A nanobody against ribosomal protein uS17

The target was uS17, a protein of the small ribosomal subunit, from an unclassified Candidatus Omnitrophota bacterium. The site was a patch of strands and adjoining loops, where hydrophobic side chains lay among polar and charged ones. Every structure and every verdict on binding here came from computation, with no experiment behind it.

The target sequence: MAEHQRKQAIGIVVSNKMEKTAIVEVTRRVQHPVYQKVMTRRKKYVAHDEQKAAKIGDKVLMVESKPISKTKRWRIVQILSTAS

The starting nanobody: QVQLQESGGGLVQAGGSLRLSCAASGTTYPVWLWGWYRQAPGKEREFVATILENGFTVYADSVKGRFTISRDNAKNTVYLQMNSLKPEDTAVYYCAVILSSYNYRPYWGQGTQVTVSS

Backbone model:
């Protein structure tokens, strides 16, 4: 079923200015294959926040979903911690 | 409609273990997302653990390594195995579900009390 292919990501909310929309930054740490140094990679995702629960600085779980709009293919489903 | 029944709470000494259960009824199987939250007196409800239908799990940093979430789809039940319990784990524990990946409406249980004495 299509649900079995849905991806998950965890990130930090960096913007919530738009109605029911948050920008979530996902940070990954990767080891450089040659020098074995840890490198950081960051990517921003546009996520739907139906509950209007996410605030800047919150750590959130988001899941890939059917497109809500051209740019919203992710939904926030849980707040994992708050910034305070 | 959807009914959630938590069980397994109680009083336990620090260092002890408890296993919480939450069974869902009146719903289409399987449940897409299970979550556990907790709320101590005077504090806001906080995230504890989640498990999705594909087996993906997330734990709060404060419980990682001590708590394990698992599920039994045949019984439409989620479990939270809590080991090495601390007085700081004292709270009402709530299960929550999201039934469908097409509708992200959460449903909440009534909660079960866990008390950890020193």
């Amino acid at each position: 079923m299509a649900e079995h292919q849905r991806k998950q990501a965890i990130g930090i909310v960096v913007s919530n200015k738009m109605e029911k929309t948050a920008i979530v930054e996902v940070t990954r740490r990767v080891q450089h294959p040659v020098y074995q140094k840890v490198m950081t990679r960051r990517k921003k995702y546009v996520a739907h926040d139906e509950q209007k629960a996410a605030k800047i600085g919150d750590k959130v779980l988001m899941v890939e979903s059917k497109p809500i709009s051209k740019t919203k293919r992710w939904r926030i489903v849980q707040i994992l911690s708050t910034a305070s | 409609q959807v009914q959630l029944q938590e069980s397994g709470g109680g009083l336990v000494q620090a260092g002890g273990s408890l296993r919480l259960s939450c069974a869902a009824s009146g719903t289409t199987y399987p449940v897409w997302l299970w979550g556990w939250y907790r709320q101590a007196p005077g504090k806001e409800r906080e995230f504890v653990a989640t498990i999705l239908e594909n087996g993906f799990t997330v734990y709060a940093d404060s419980v990682k390594g001590r708590f394990t979430i698992s599920r039994d789809n045949a019984k439409n039940t989620v479990y939270l195995q809590m080991n090495s319990l601390k007085p700081e784990d004292t709270a009402v524990y709530y299960c929550a579900v999201i039934l469908s990946s097409y509708n992200y409406r959460p449903y909440w249980g009534q909660g079960t009390q866990v008390t950890v004495s020193s």

Residues are numbered sequentially along each chain, not by an antibody scheme. The binder's three loops, CDR1 to CDR3, all met the target, and framework residues Y37 and F47 reached target Q78 and L80. Each mutant was compared with the working design, the best one up to that point, and substitutions always refer to the binder.

1. The first mutant combined E53->D and N54->F in CDR2 with Y102->N in CDR3. E53 had grazed target H4, N54 had grazed target R6 and Q8, and Y102 had hydrogen-bonded to target E3 and lain against K66. The mutant was inferior by the score. It could not be placed reliably, so the cause stayed unclear.

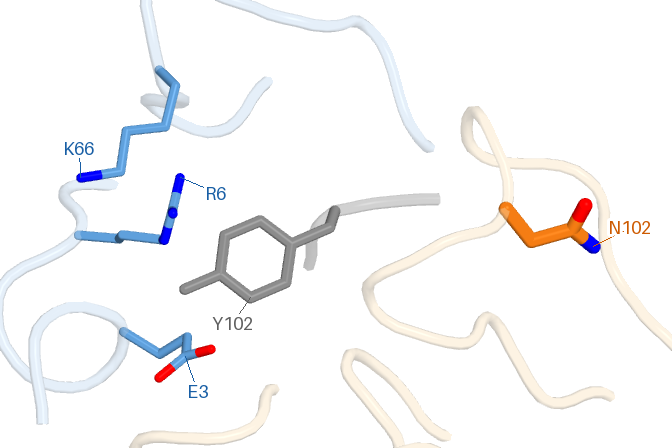
Y102->N overlaid on the earlier pose near target E3, R6 and K66, with the old side chain gray, the new one orange and target residues blue. Only one of the repeated predictions is pictured each time, with dashes for its possible hydrogen bonds; the discussion ignores those that don't recur across predictions.

2. W32->L replaced a CDR1 tryptophan that rested on target V63 and V77. This mutant was predicted to bind more tightly and became the working design. The leucine only brushed the target, but E53 gained a salt bridge to target R6, N54 a hydrogen bond to Q8, and F56 contact with I10, while Y104 left both valines. Removing bulk probably let CDR2 settle closer.

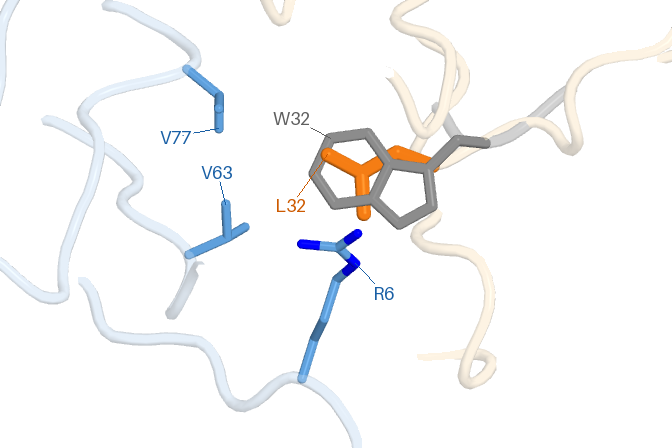
W32->L beside target R6, V63 and V77.

3. Next came N54->Q, I98->S and Y104->F. N54 had hydrogen-bonded to target Q8; in CDR3, I98 had leaned on target V77, and Y104 had bonded to R6 and lain against R75. The calculation disfavored the set. Q54 kept its bond and added one to the target's R6 backbone, but S98 scarcely reached V77, and F104, now against V63, S65 and R75, lost the R6 bond. Either loss may have contributed.

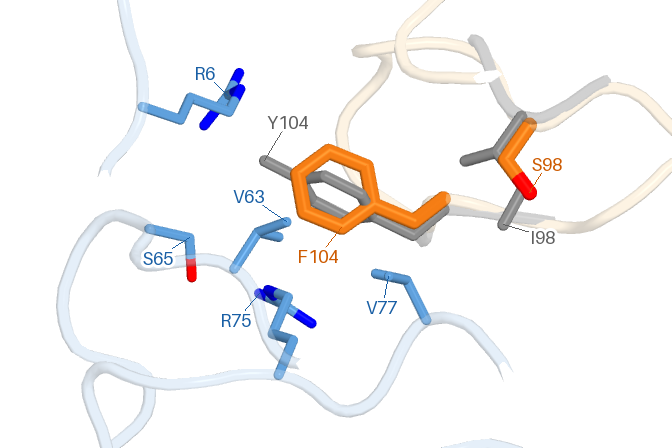
Y104->F and I98->S with target R6, V63, S65, R75 and V77.

4. V31->P, L33->F and W34->M all fell in CDR1. Of the old residues, only L33 had steady contacts, with target V77 and Q78. The mutant was far inferior by the score and had no dependable pose. Suspicion fell on the contact position, although the three were not separated.

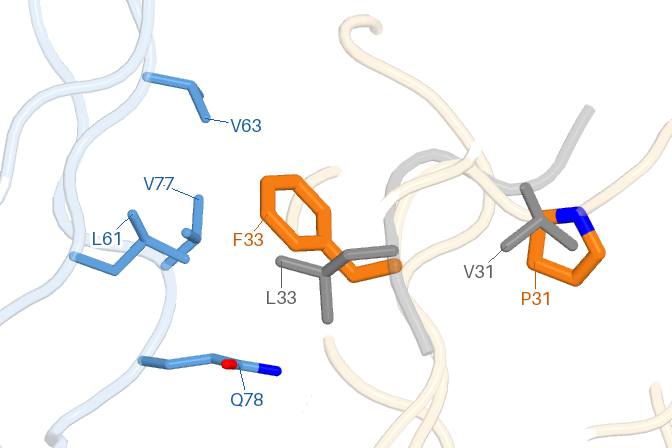
L33->F and V31->P near target L61, V63, V77 and Q78.

5. G35->K in CDR1 was joined by N54->F and Y102->W. G35 had just reached target Q78, N54 had bonded to Q8, and Y102 had grazed R75. Predicted binding was much weaker, and no trustworthy pose emerged. All three added bulk, and phenylalanine could not supply the asparagine's side-chain hydrogen bond; either might explain the drop.

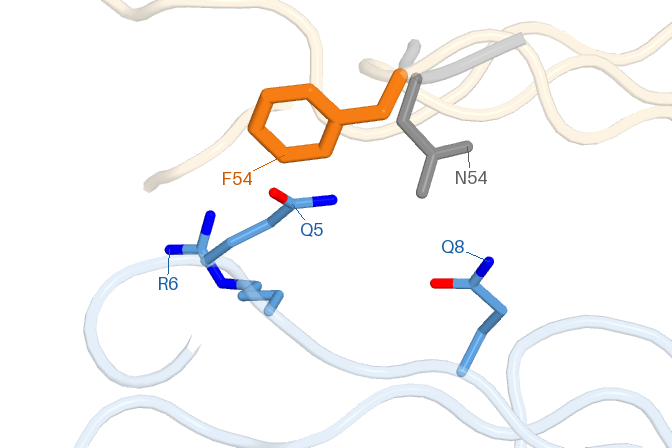
N54->F near target Q5, R6 and Q8.

6. L33->F was then tested alone, replacing the leucine against target V77 and Q78. The calculation strongly disfavored it, again without a reliable pose. This substitution was therefore enough to account for mutant 4, probably because the rigid ring fitted the space poorly.

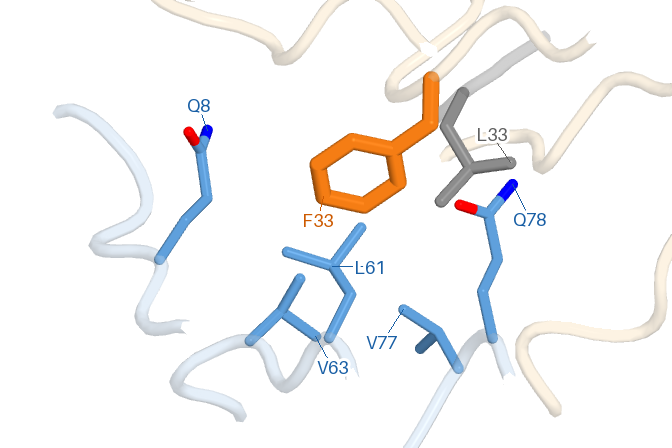
L33->F among target Q8, L61, V63, V77 and Q78.

7. This mutant carried E53->D, I98->P and S101->R. E53 had formed the salt bridge to target R6, I98 had touched V77, and S101 had no steady partner. It was superior by the score, and all three substitutions were carried forward. D53 kept the bridge, P98 made no steady contact, and R101 only skimmed target R75.

The pose, however, shifted. Y104 left target R6 and R75 to hydrogen-bond with D49 and nestle against Q51, I76, V77 and I79. Binder L32 met target V77, L52 met L61, and the Y102 backbone bonded to Q51, while V58 let go of L80. Proline may have reshaped CDR3, but no substitution was isolated.

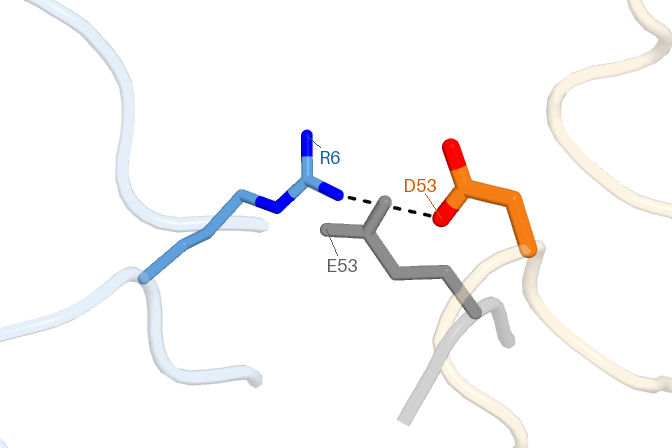
E53->D beside target R6.

8. L32->R, Y102->F and Y104->H altered the leucine on target V77, the residue whose backbone bonded to Q51, and the tyrosine anchored at D49. The mutant was predicted to bind far more weakly. R32 and F102 held no steady contacts, and H104 lay on target R75 and V77 without the D49 bond. Losing that anchor, or putting charge beside a valine, could have been responsible.

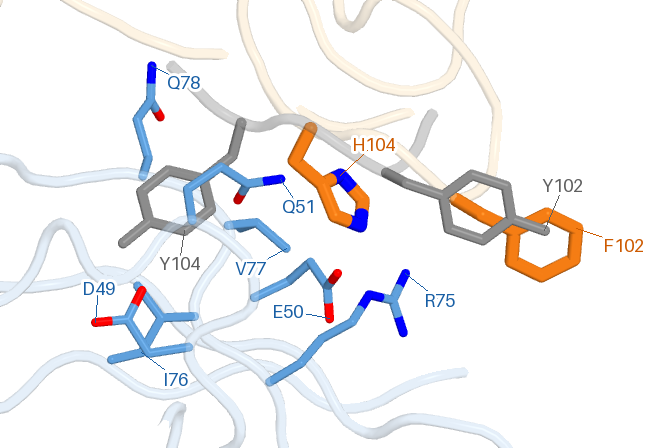
Y104->H and Y102->F near target D49, Q51, R75 and V77.

9. N103->D changed a CDR3 asparagine lying against target Q51. The calculation disfavored it. The aspartate hardly touched Q51, and binder Y102 and Y104 lost their contacts with it too. The new negative charge was plausibly repelled by target D49 and E50.

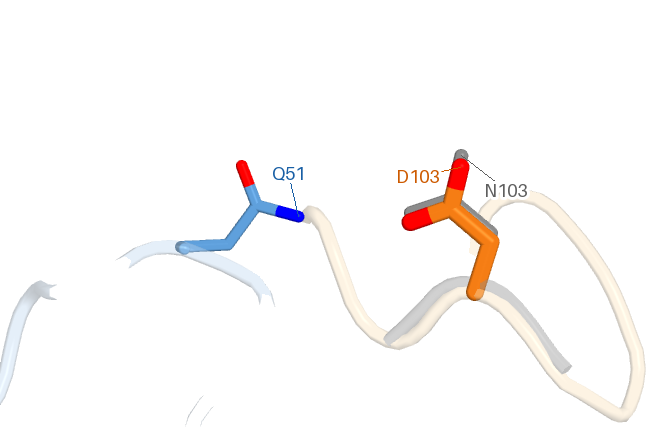
N103->D beside target Q51, with the old binder overlaid on the new pose.

10. L33->T, L52->M and V58->W came together. L33 had contacted target V77 and Q78; in CDR2, L52 had contacted Q8 and L61, and V58 had contacted I10. The score was essentially unchanged, and the working design stayed. T33 made only light contact, M52 also reached target R6 and V63, and W58 remained on I10. Gains and losses may have cancelled.

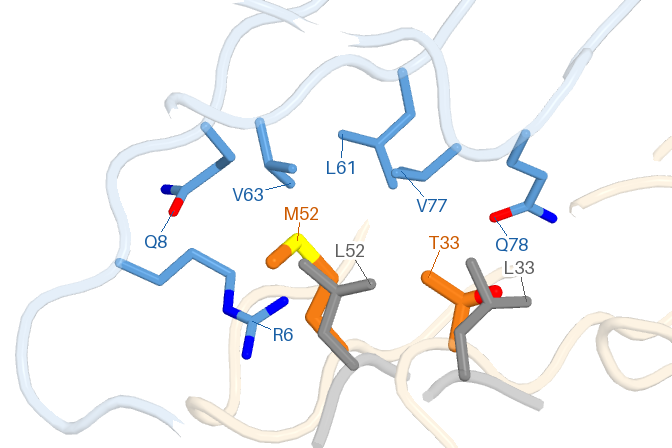
L52->M and L33->T with target R6, Q8, L61, V63, V77 and Q78.

11. L52->I, D53->F and N103->F replaced the residues that met target Q8 and L61, bridged to R6, and touched Q51, respectively. The mutant was inferior by the score. I52 lost target L61, F53 spread over E3, R6 and V63, and F103 covered E50 and Q51. The extra packing apparently did not repay the lost salt bridge and L61 contact.

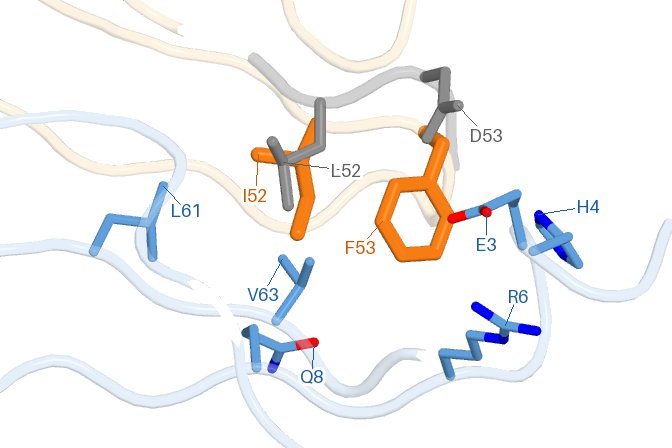
L52->I and D53->F near target E3, R6, Q8, L61 and V63.

12. L33->F returned, now in the shifted pose, where the leucine still met target V77 and Q78. Predicted binding fell sharply. The ring kept both contacts, but L32 came off target V77, and Y102 and N103 came off Q51. The larger residue seemed to dislodge the rest of the interface.

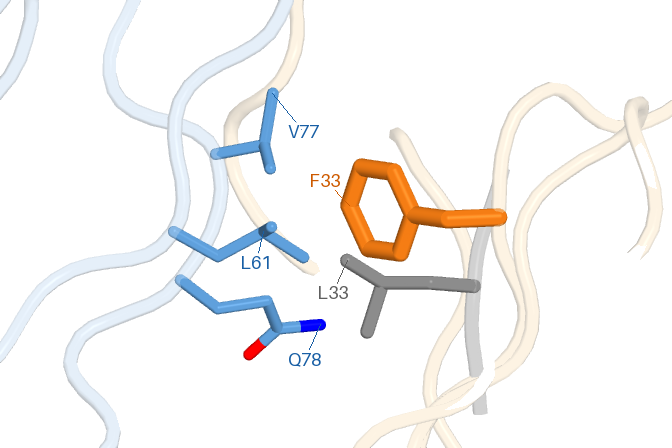
L33->F beside target L61, V77 and Q78.

13. V31->P and W34->M, at positions with no steady target contact, were combined with V58->Y, where the valine rested on target I10. The calculation favored this mutant, which became the working design. Y58 spanned target I10 and L80 and hydrogen-bonded to K59, and the Y104 backbone gained a bond to Q51. Tyrosine suited a greasy patch with a polar rim, though P31 and M34, still out of contact, may have helped indirectly.

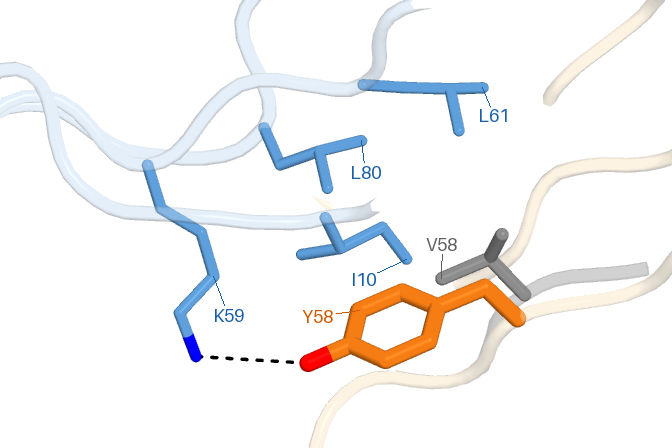
V58->Y with target I10, K59, L61 and L80.

14. L52->Y, Y104->M and R105->K followed. L52 had sat on target Q8 and L61, R105 on Q51, and Y104 had bonded to D49 and Q51 amid A53, I76, V77 and I79. The mutant was far inferior by the score, with no reliable placement. Crowding at binder position 52 and loss of the Y104 ring were both plausible causes.

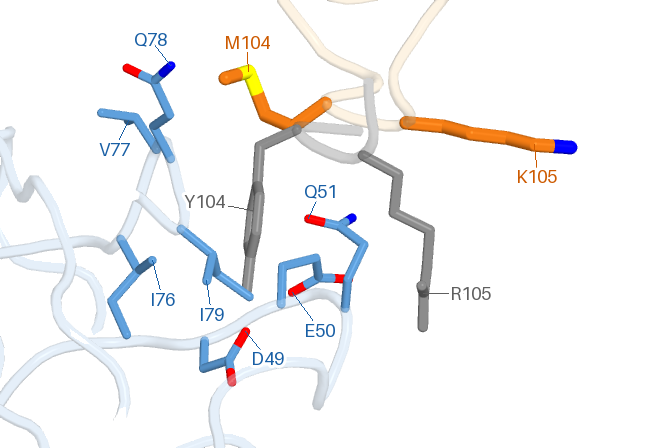
Y104->M and R105->K overlaid on the earlier pose near target D49, Q51, I76 and I79.

15. Y104->Q changed only the tyrosine between target D49 and the hydrophobic strand residues. It was predicted to bind much more weakly and gave no credible pose. Glutamine can form hydrogen bonds, so the ring's reach and broad surface probably mattered.

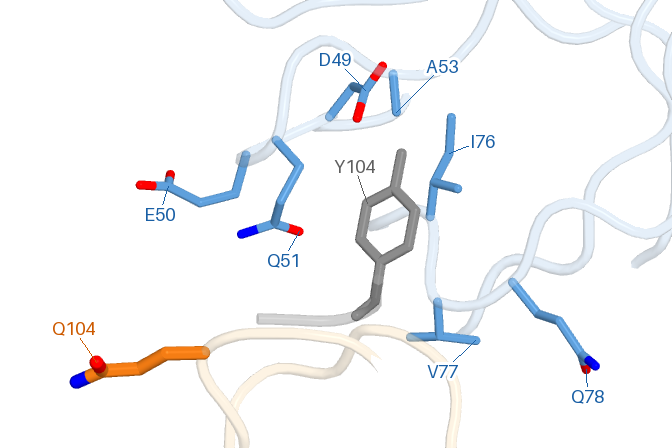
Y104->Q overlaid on the earlier pose near target D49, Q51, A53, I76 and V77.

16. D53->S, N103->G and Y104->F changed the partners of target R6, Q51 and D49. The calculation heavily disfavored the combination, and its placement was uncertain. The ring remained, but its hydroxyl and the salt-bridging charge were gone, and glycine may have loosened CDR3. Their shares could not be told apart.

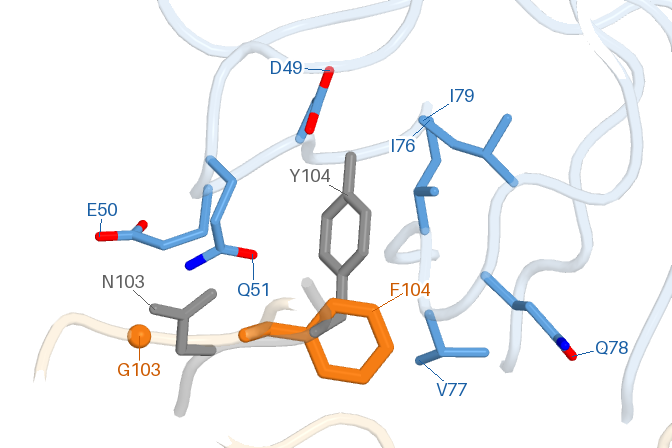
Y104->F and N103->G overlaid on the earlier pose near target D49, Q51, I76 and I79.

17. F56->L, Y58->M and Y104->R exchanged three aromatics. F56 had covered target Q8 and I10, Y58 had met I10, K59 and L80, and Y104 had bonded to D49. Predicted binding was far weaker, with no settled pose. Arginine could in principle pair with D49, but presumably nothing replaced the packing of the rings.

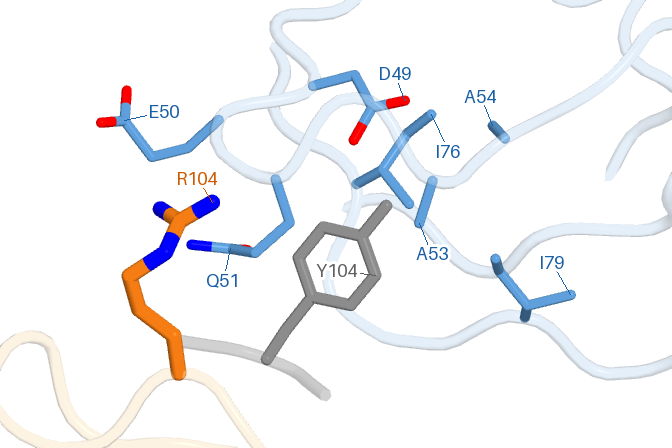
Y104->R overlaid on the earlier pose near target D49, Q51, I76 and I79.

18. T50->K replaced a CDR2 threonine that pressed against target Q78 and hydrogen-bonded to it. The mutant was far inferior by the score and lacked a convincing pose. A long, charged side chain probably could not fit this close contact near target L61 and L80.

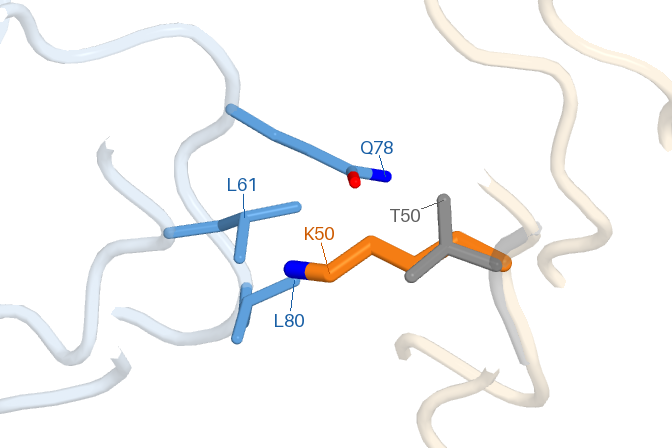
T50->K overlaid on the earlier pose near target L61, Q78 and L80.

19. N54->T, Y58->K and Y104->G replaced residues that hydrogen-bonded to the target at Q8 and the R6 backbone, at K59, and at D49, respectively. The calculation strongly disfavored them and found no dependable pose. Glycine left no side chain to anchor CDR3, and K58 may have been repelled by target K59.

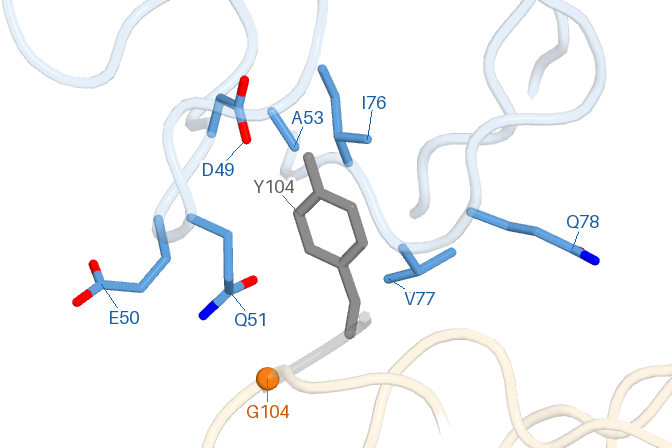
Y104->G overlaid on the earlier pose near target D49, Q51, A53, I76 and V77.

The best design overall was mutant 13, carrying V31->P, W32->L, W34->M, E53->D, V58->Y, I98->P and S101->R. It was far superior to the start by the score, although its modelled interface was only moderately confident.

Its sequence: QVQLQESGGGLVQAGGSLRLSCAASGTTYPPLLMGWYRQAPGKEREFVATILDNGFTYYADSVKGRFTISRDNAKNTVYLQMNSLKPEDTAVYYCAVPLSRYNYRPYWGQGTQVTVSS

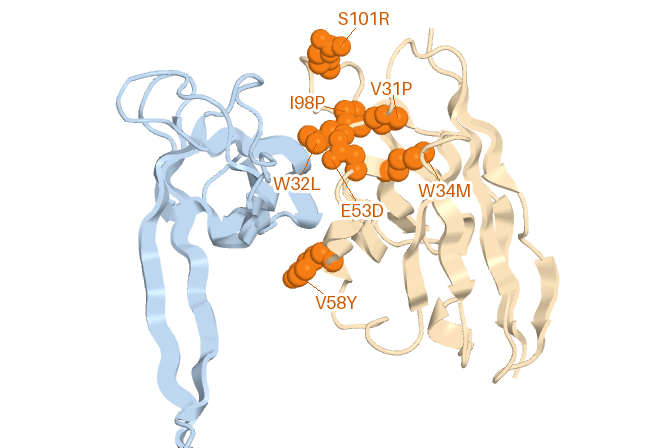
The final complex, with the target pale blue, the binder pale orange and side chains that differ from the start as orange spheres.

What, then, did this target want? The predictions favored tyrosine at binder position 104, with its ring against target I76, V77 and I79 and its hydroxyl at D49. They favored moderate aliphatic side chains, L32 and L33, over target V77, and a small polar T50 at target Q78, which framework Y37 also bonded. In CDR2, the preferred design set an acid at 53 against target R6, an amide at 54 against Q8, and L52, F56 and Y58 across Q8, I10, L61 and L80, with the Y58 hydroxyl reaching K59. Much of that CDR2 evidence came from combined substitutions.

Single substitutions gave the clearest warnings. The predictions argued against tryptophan at binder position 32, phenylalanine at 33, lysine at 50, aspartate at 103 beside the target's acidic loop, and glutamine at 104.